User: The target is an antibiotic biosynthesis monooxygenase from Lentisphaerota.

Target sequence: MIYVLATSELNEGCKEKFLEIVKANVPKVLAEEGCIMYTPTVDFPSGLSAQKEVRANSVTFIEGWESMDHLMKHLQSAHMAEFRKNVNGMRKSSTMNVVTPA

Starting nanobody, numbered sequentially along its chain: DVQLVESGGGLVQPGGSLRLSCAASGFTFSDAYMSWFRQAPGKEREFIGAIYNDDDSTYYADSEKGRFTISRDNSKNTLYLQMNSLRPEDTAVYYCAAKIKTEFNPYIVKKYWGQGTLVTVSS

This is the structural model for those sequences.
């Protein structure tokens, strides 16, 4: 079981269109073998002091994959290549944390 | 209760054809991500292909070379696998699977398996 936390920092004015493209892609990702979870999220204004910033232009994907091999096939899929093409120029940066249950 | 019941397996000679069916109940069939797998004796269960729930387009494992066709009939809650030009190495138990969105989060799916149907390809 592999979990992924992937955060994209978006260019100003791109978030609405980025999320539109993301939502159109979600069904294709959820259909992939080994995909258990694929959830686009935005920061929630919690009021907790440990949450130091509510990032207005960030989208965090919370993902679940049955194995690392399934995640690798996902990254290499045709619909992910099309997704990257469709969102080209919208992201300033991205980070990824790939984690497993302790 | 989610149920997936495969049928249509049996003995067939090399070069023959079979059509497998998977009767589904206990969920909204048109919303599920439906797929076919097989497990040959002594091997891991392997993915054959799937059908998308939004436009009924299909995709297949890279190892499949166009002999198998997946389709569905939403009015009968049934998934199909048409297998042509069968070979002895196609001998396996064939399973249908459904990934169904959870009620609490449509971005999380739960996978369900049928019992399987045996296909034997032998002269």

Model: All structures and binding outcomes here are computed predictions, not measurements.

User: The first step is Y33I, P106R and V109L. Binder Y33 rests against target P27, L30 and A31, P106 grazes L30, and V109 contacts target I36, sharing a backbone hydrogen bond. If these were the only differences from the start, would binding remain the same?

Model: No, it is predicted to decrease, so the starting design stays. No reliable binding pose emerges, and the loss cannot be assigned to one mutation.

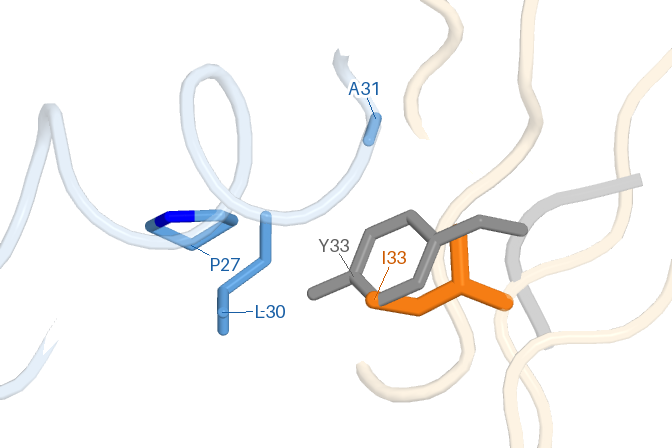
Y33I beside target P27, L30 and A31, with the old side chain gray, the new one orange and target residues blue. Each close-up shows one of several predicted models, with close polar atoms joined by dashes; only those that persist from model to model count as bonds in the text.

User: Next come Y59F, Y107F and I108V. Binder Y59 hydrogen-bonds to target A31's backbone, and I108 touches target M37. Binder Y107 lies against target V26, Y38, T39 and P40, pairing backbones with Y38. If the starting design acquires these, which direction would binding move?

Model: Downward, the predictions suggest, so they are dropped. The pose is uncertain. Phenylalanine lacks tyrosine's hydroxyl and valine is shorter than isoleucine, so any of these trims could matter.

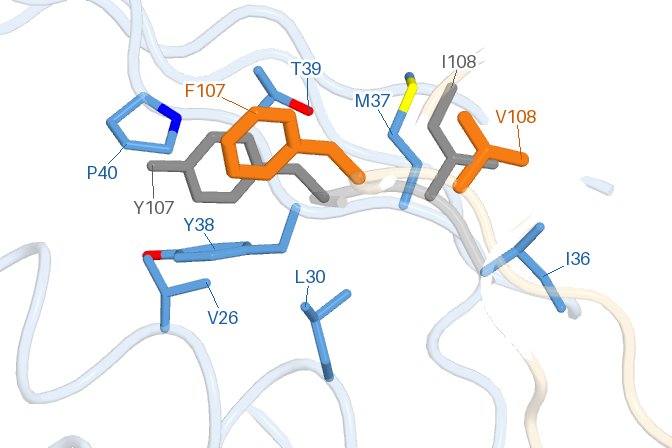
Y107F and I108V with target V26, L30 and I36 through P40.

User: Consider F29V, Y33H and K110E. Of these binder positions, only Y33 steadily touches the target, at P27, L30 and A31. Can this variant out-bind the starting design?

Model: No, it is predicted to fall short, with no dependable pose. A smaller, more polar ring may cover that helical patch poorly, though the other mutations could contribute.

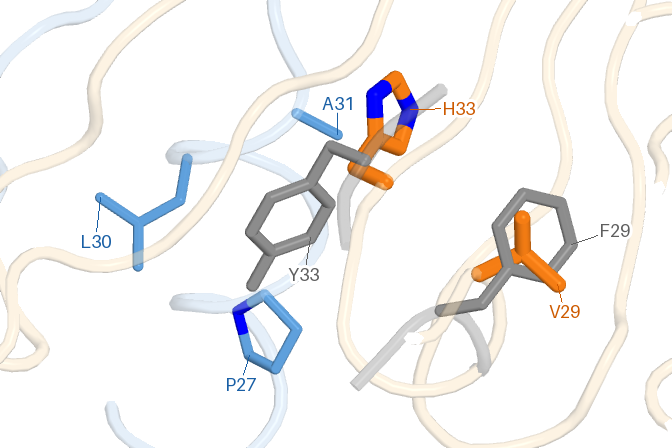
Y33H and F29V with target P27, L30 and A31.

User: Y59K replaces the tyrosine bonded to target A31's backbone, and T102L changes a CDR3 residue with no lasting target contact. Does this variant outperform the starting design at binding?

Model: Yes, it is predicted to outperform, and both mutations carry forward. Neither new residue steadily touches the target. Binder Y33, Y52 and K99 even lose packing against target P27, K28 and A31, respectively, so the contacts do not explain the gain.

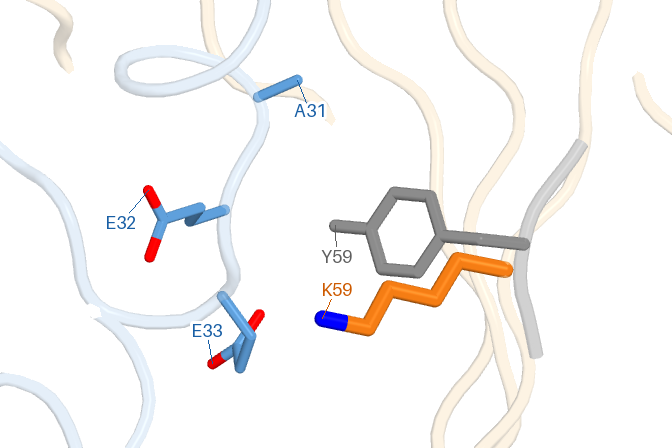
Y59K with target A31, E32 and E33.

User: Binder K111, in CDR3, forms salt bridges with target E33 and E66. Would you expect K111E to help this binder engage the target?

Model: No, it is predicted to hinder engagement severely and is set aside. No clear pose remains. In this design, trading salt bridges for a negative charge near two glutamates probably causes repulsion.

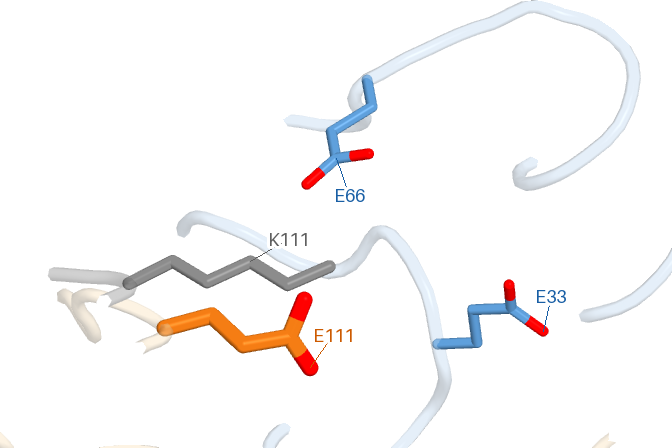
K111E with target E33 and E66.

User: Binder Y52, in CDR2, leans on target A31. If Y52E were the only difference from the best design so far, would binding remain the same?

Model: No, predicted binding decreases, and the nanobody cannot be placed reliably. A charged carboxylate is probably a poor partner for alanine's methyl group.

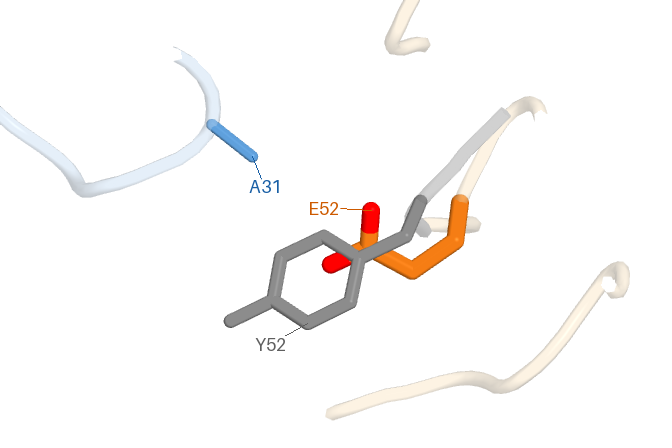
Y52E with target A31.

User: Suppose the best design so far instead acquires Y52I at that contact with target A31. Which direction would binding move?

Model: Probably nowhere; predicted binding stays flat, so Y52 remains. Isoleucine also touches A31, suggesting that a nonpolar surface suffices here without a ring.

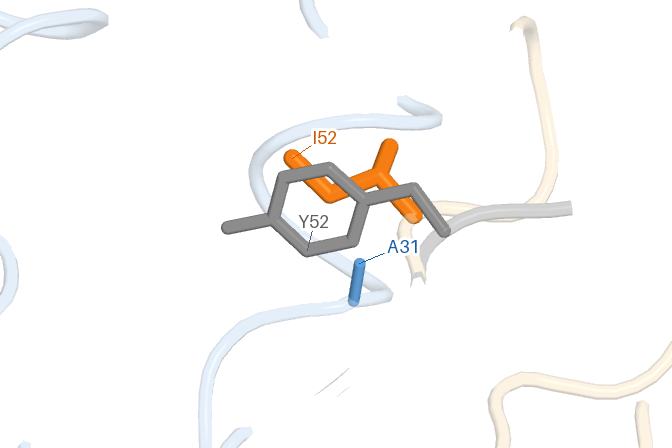
Y52I with target A31.

User: The next step combines Y52I, K59W and K111E. Binder Y52 touches target A31, K59 has no steady partner, and K111 pairs with target E33 and E66. Can this variant out-bind the best design so far?

Model: Yes, by a wide predicted margin, and all three carry forward. Binder I52 meets target P27, while W59 covers target K28 and A31. Binder E111 hydrogen-bonds to target G34's backbone, although it sits near the like charge of E66.

In the binder's framework, E44 and R45 gain salt bridges to target K73 and E33, respectively, while F47 leaves E33. Binder Y33 trades target A31 for P27. Since Y52I alone is neutral and K111E alone is harmful, context matters. Tryptophan's broad ring may support a shifted fit that accommodates E111, but no variant isolates K59W.

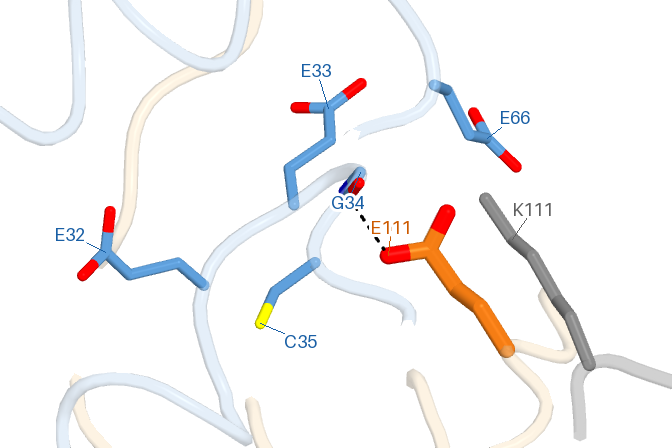
K111E with target E32, E33, G34, C35 and E66.

User: Binder Y33, in CDR1, now sits against target P27 and L30. Does the Y33A variant outperform the best design so far at binding?

Model: No, it is predicted to underperform. Alanine makes no lasting contact, probably because it is too short to reach those nonpolar side chains. This single mutation shows the tyrosine's contribution directly.

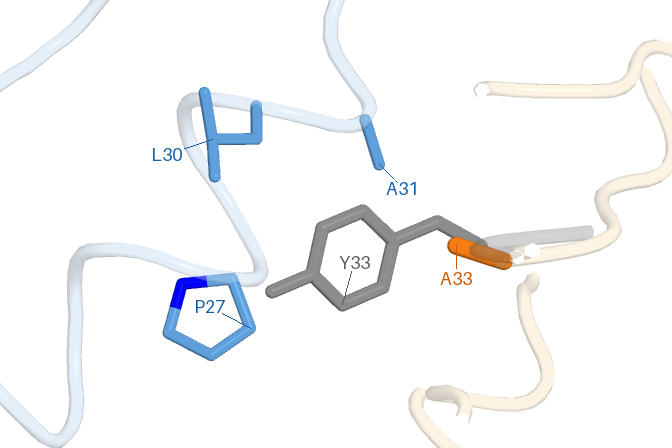
Y33A with target P27, L30 and A31.

User: Y33P replaces that same ring on target P27 and L30, while N105T alters a CDR3 residue without a steady target partner. Would you expect the pair to help engagement?

Model: No, it is expected to hinder engagement greatly, and no trustworthy pose appears. Proline removes the ring and may distort CDR1, though N105T could share the blame.

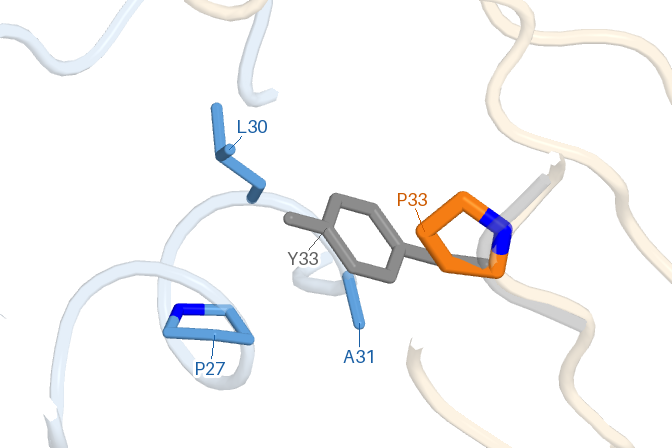
Y33P with target P27, L30 and A31.

User: Binder S30 has no stable target contact, and E111 bonds to target G34's backbone near E66. If S30R and E111Y were the only differences from the best design so far, would binding remain the same?

Model: No, predicted binding drops sharply. Binder R30 finds no steady partner, while Y111 keeps the G34 bond and adds target I36. Binder Y33, F47 and W59 pick up target A31, E33 and E32, respectively. However, both framework salt bridges vanish and W59 leaves target K28, losses that may outweigh the added packing.

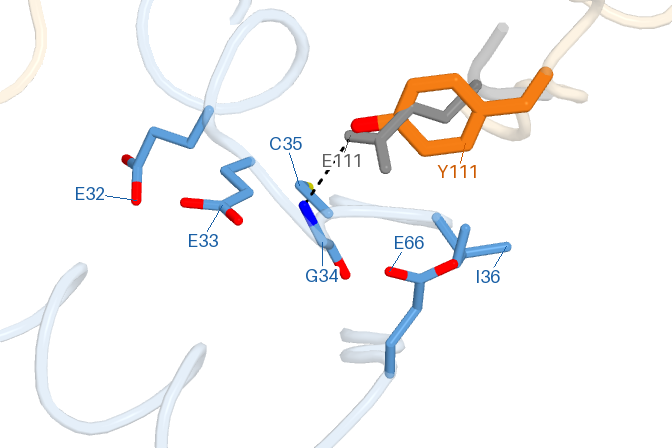
E111Y with target E32 through I36 and E66.

User: Now take Y33H, S35R and E111M. Binder Y33 contacts target P27 and L30, S35 brushes target A31, and E111 bonds to target G34. If the best design so far acquires these, which direction would binding move?

Model: Steeply downward in the predictions, with no settled pose. Arginine may crowd the interface while the other mutations disturb existing contacts, but their effects cannot be separated.

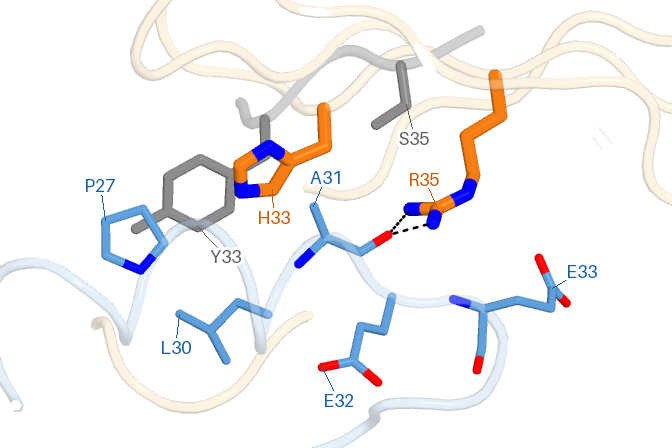
Y33H and S35R with target P27 and L30 through E33.

User: E111H alone replaces the glutamate bonded to target G34 near E66. Can this variant out-bind the best design so far?

Model: No, it is predicted to fall far short, and its placement is unreliable. Removing the like charge is evidently not enough. Glutamate may suit the backbone hydrogen bond in this arrangement better than histidine does.

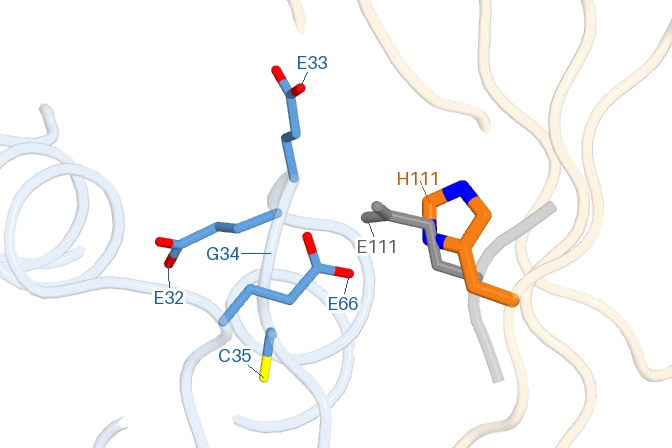
E111H with target E32 through C35 and E66.

User: Binder A50 skims target A31, while V109 touches target L30 and I36 and pairs backbones with I36. Does a variant with A50L and V109Y outperform the best design so far at binding?

Model: No, it underperforms in the predictions. Binder L50 reaches target P27 and A31. Y109 keeps L30 and the backbone bond but stops packing against I36. Binder W59 gains target H79, yet W59 and K99 lose packing with target A31, and Y107 with target V26. The added bulk may displace neighbors from their contacts.

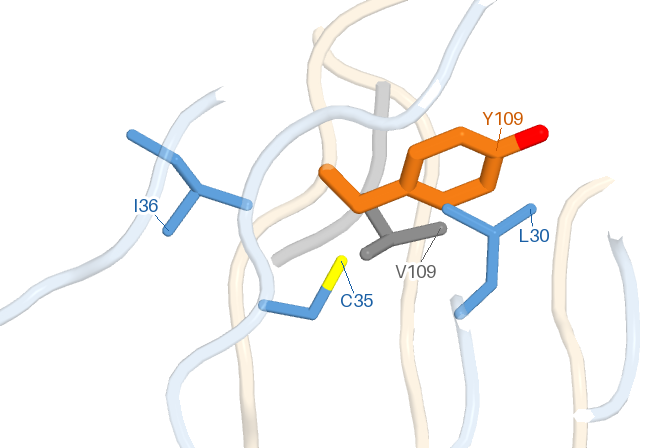
V109Y with target L30, C35 and I36.

User: Binder Y107 contacts target V26, Y38, T39 and P40, with a backbone bond to Y38, and E111 bonds to target G34. Would you expect Y107F with E111Q to help engagement?

Model: No, the pair is predicted to hinder it. Binder F107 retains only T39, and Q111 merely grazes target E32, E33 and G34. Binder K99 and I108 also lose packing with target A31 and M37, respectively. Together, these conservative mutations seem to loosen CDR3.

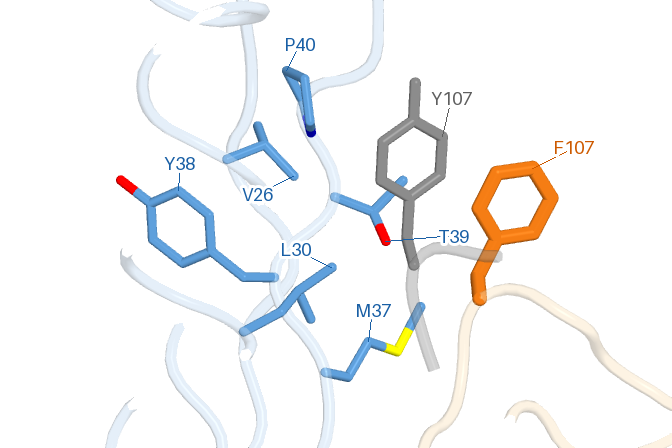
Y107F with target V26, L30 and M37 through P40.

User: Binder E103, in CDR3, has no persistent target contact. If E103P were the only difference from the best design so far, would binding remain the same?

Model: No, it is predicted to increase, and E103P is kept. Proline has no steady partner either, so contacts do not explain the gain. It might stiffen the loop or help by removing a negative charge.

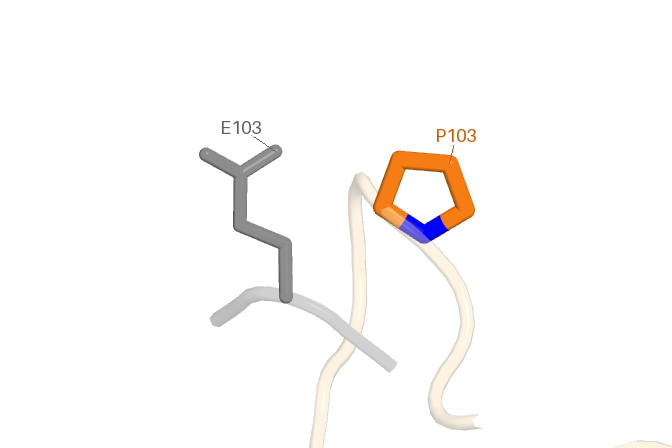
E103P, with no target residue close enough to draw.

User: Which design is best overall?

Model: The one carrying Y52I, Y59W, T102L, E103P and K111E. It is predicted to bind far better than the start, with a confidently modelled interface.

Final sequence: DVQLVESGGGLVQPGGSLRLSCAASGFTFSDAYMSWFRQAPGKEREFIGAIINDDDSTWYADSEKGRFTISRDNSKNTLYLQMNSLRPEDTAVYYCAAKIKLPFNPYIVKEYWGQGTLVTVSS

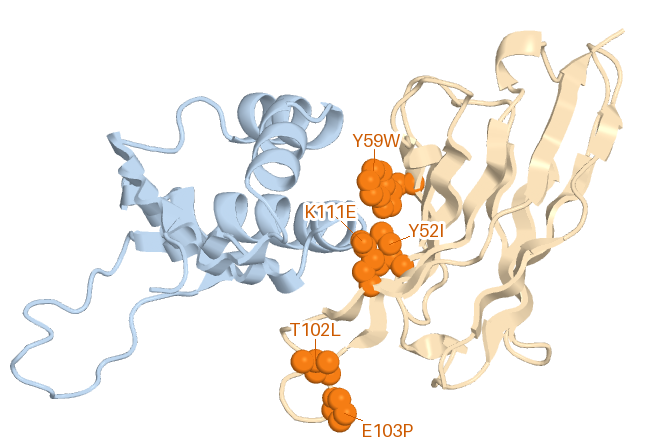
The final complex, with the target pale blue, the binder pale orange and side chains that differ from the start as orange spheres.

User: What does this target want from a binder?

Model: The predictions favor aromatic or nonpolar side chains against the target's helix: binder Y33 on P27 and L30, I52 on P27, and W59 on K28.

In CDR3, they favor K99 hydrogen-bonding to the backbone of target L30, E32 and C35. Binder Y107, I108 and V109 lay hydrophobic surfaces along the target strand at T39, M37 and I36, with a backbone bond between V109 and I36. Proline is favored at binder position 103.

Target E33 is surrounded by binder F37, W113 and a salt-bridging R45, while binder E44 pairs with target K73. Binder E111 bonds to target G34, but is favored only in the designs that also carry I52 and W59.

The predictions argue against shrinking binder Y33, putting an acid at 52, or replacing E111 once that arrangement forms. Adding bulk at 50 and 109 and trimming Y107 also look unfavorable, though that evidence comes only from combined mutations.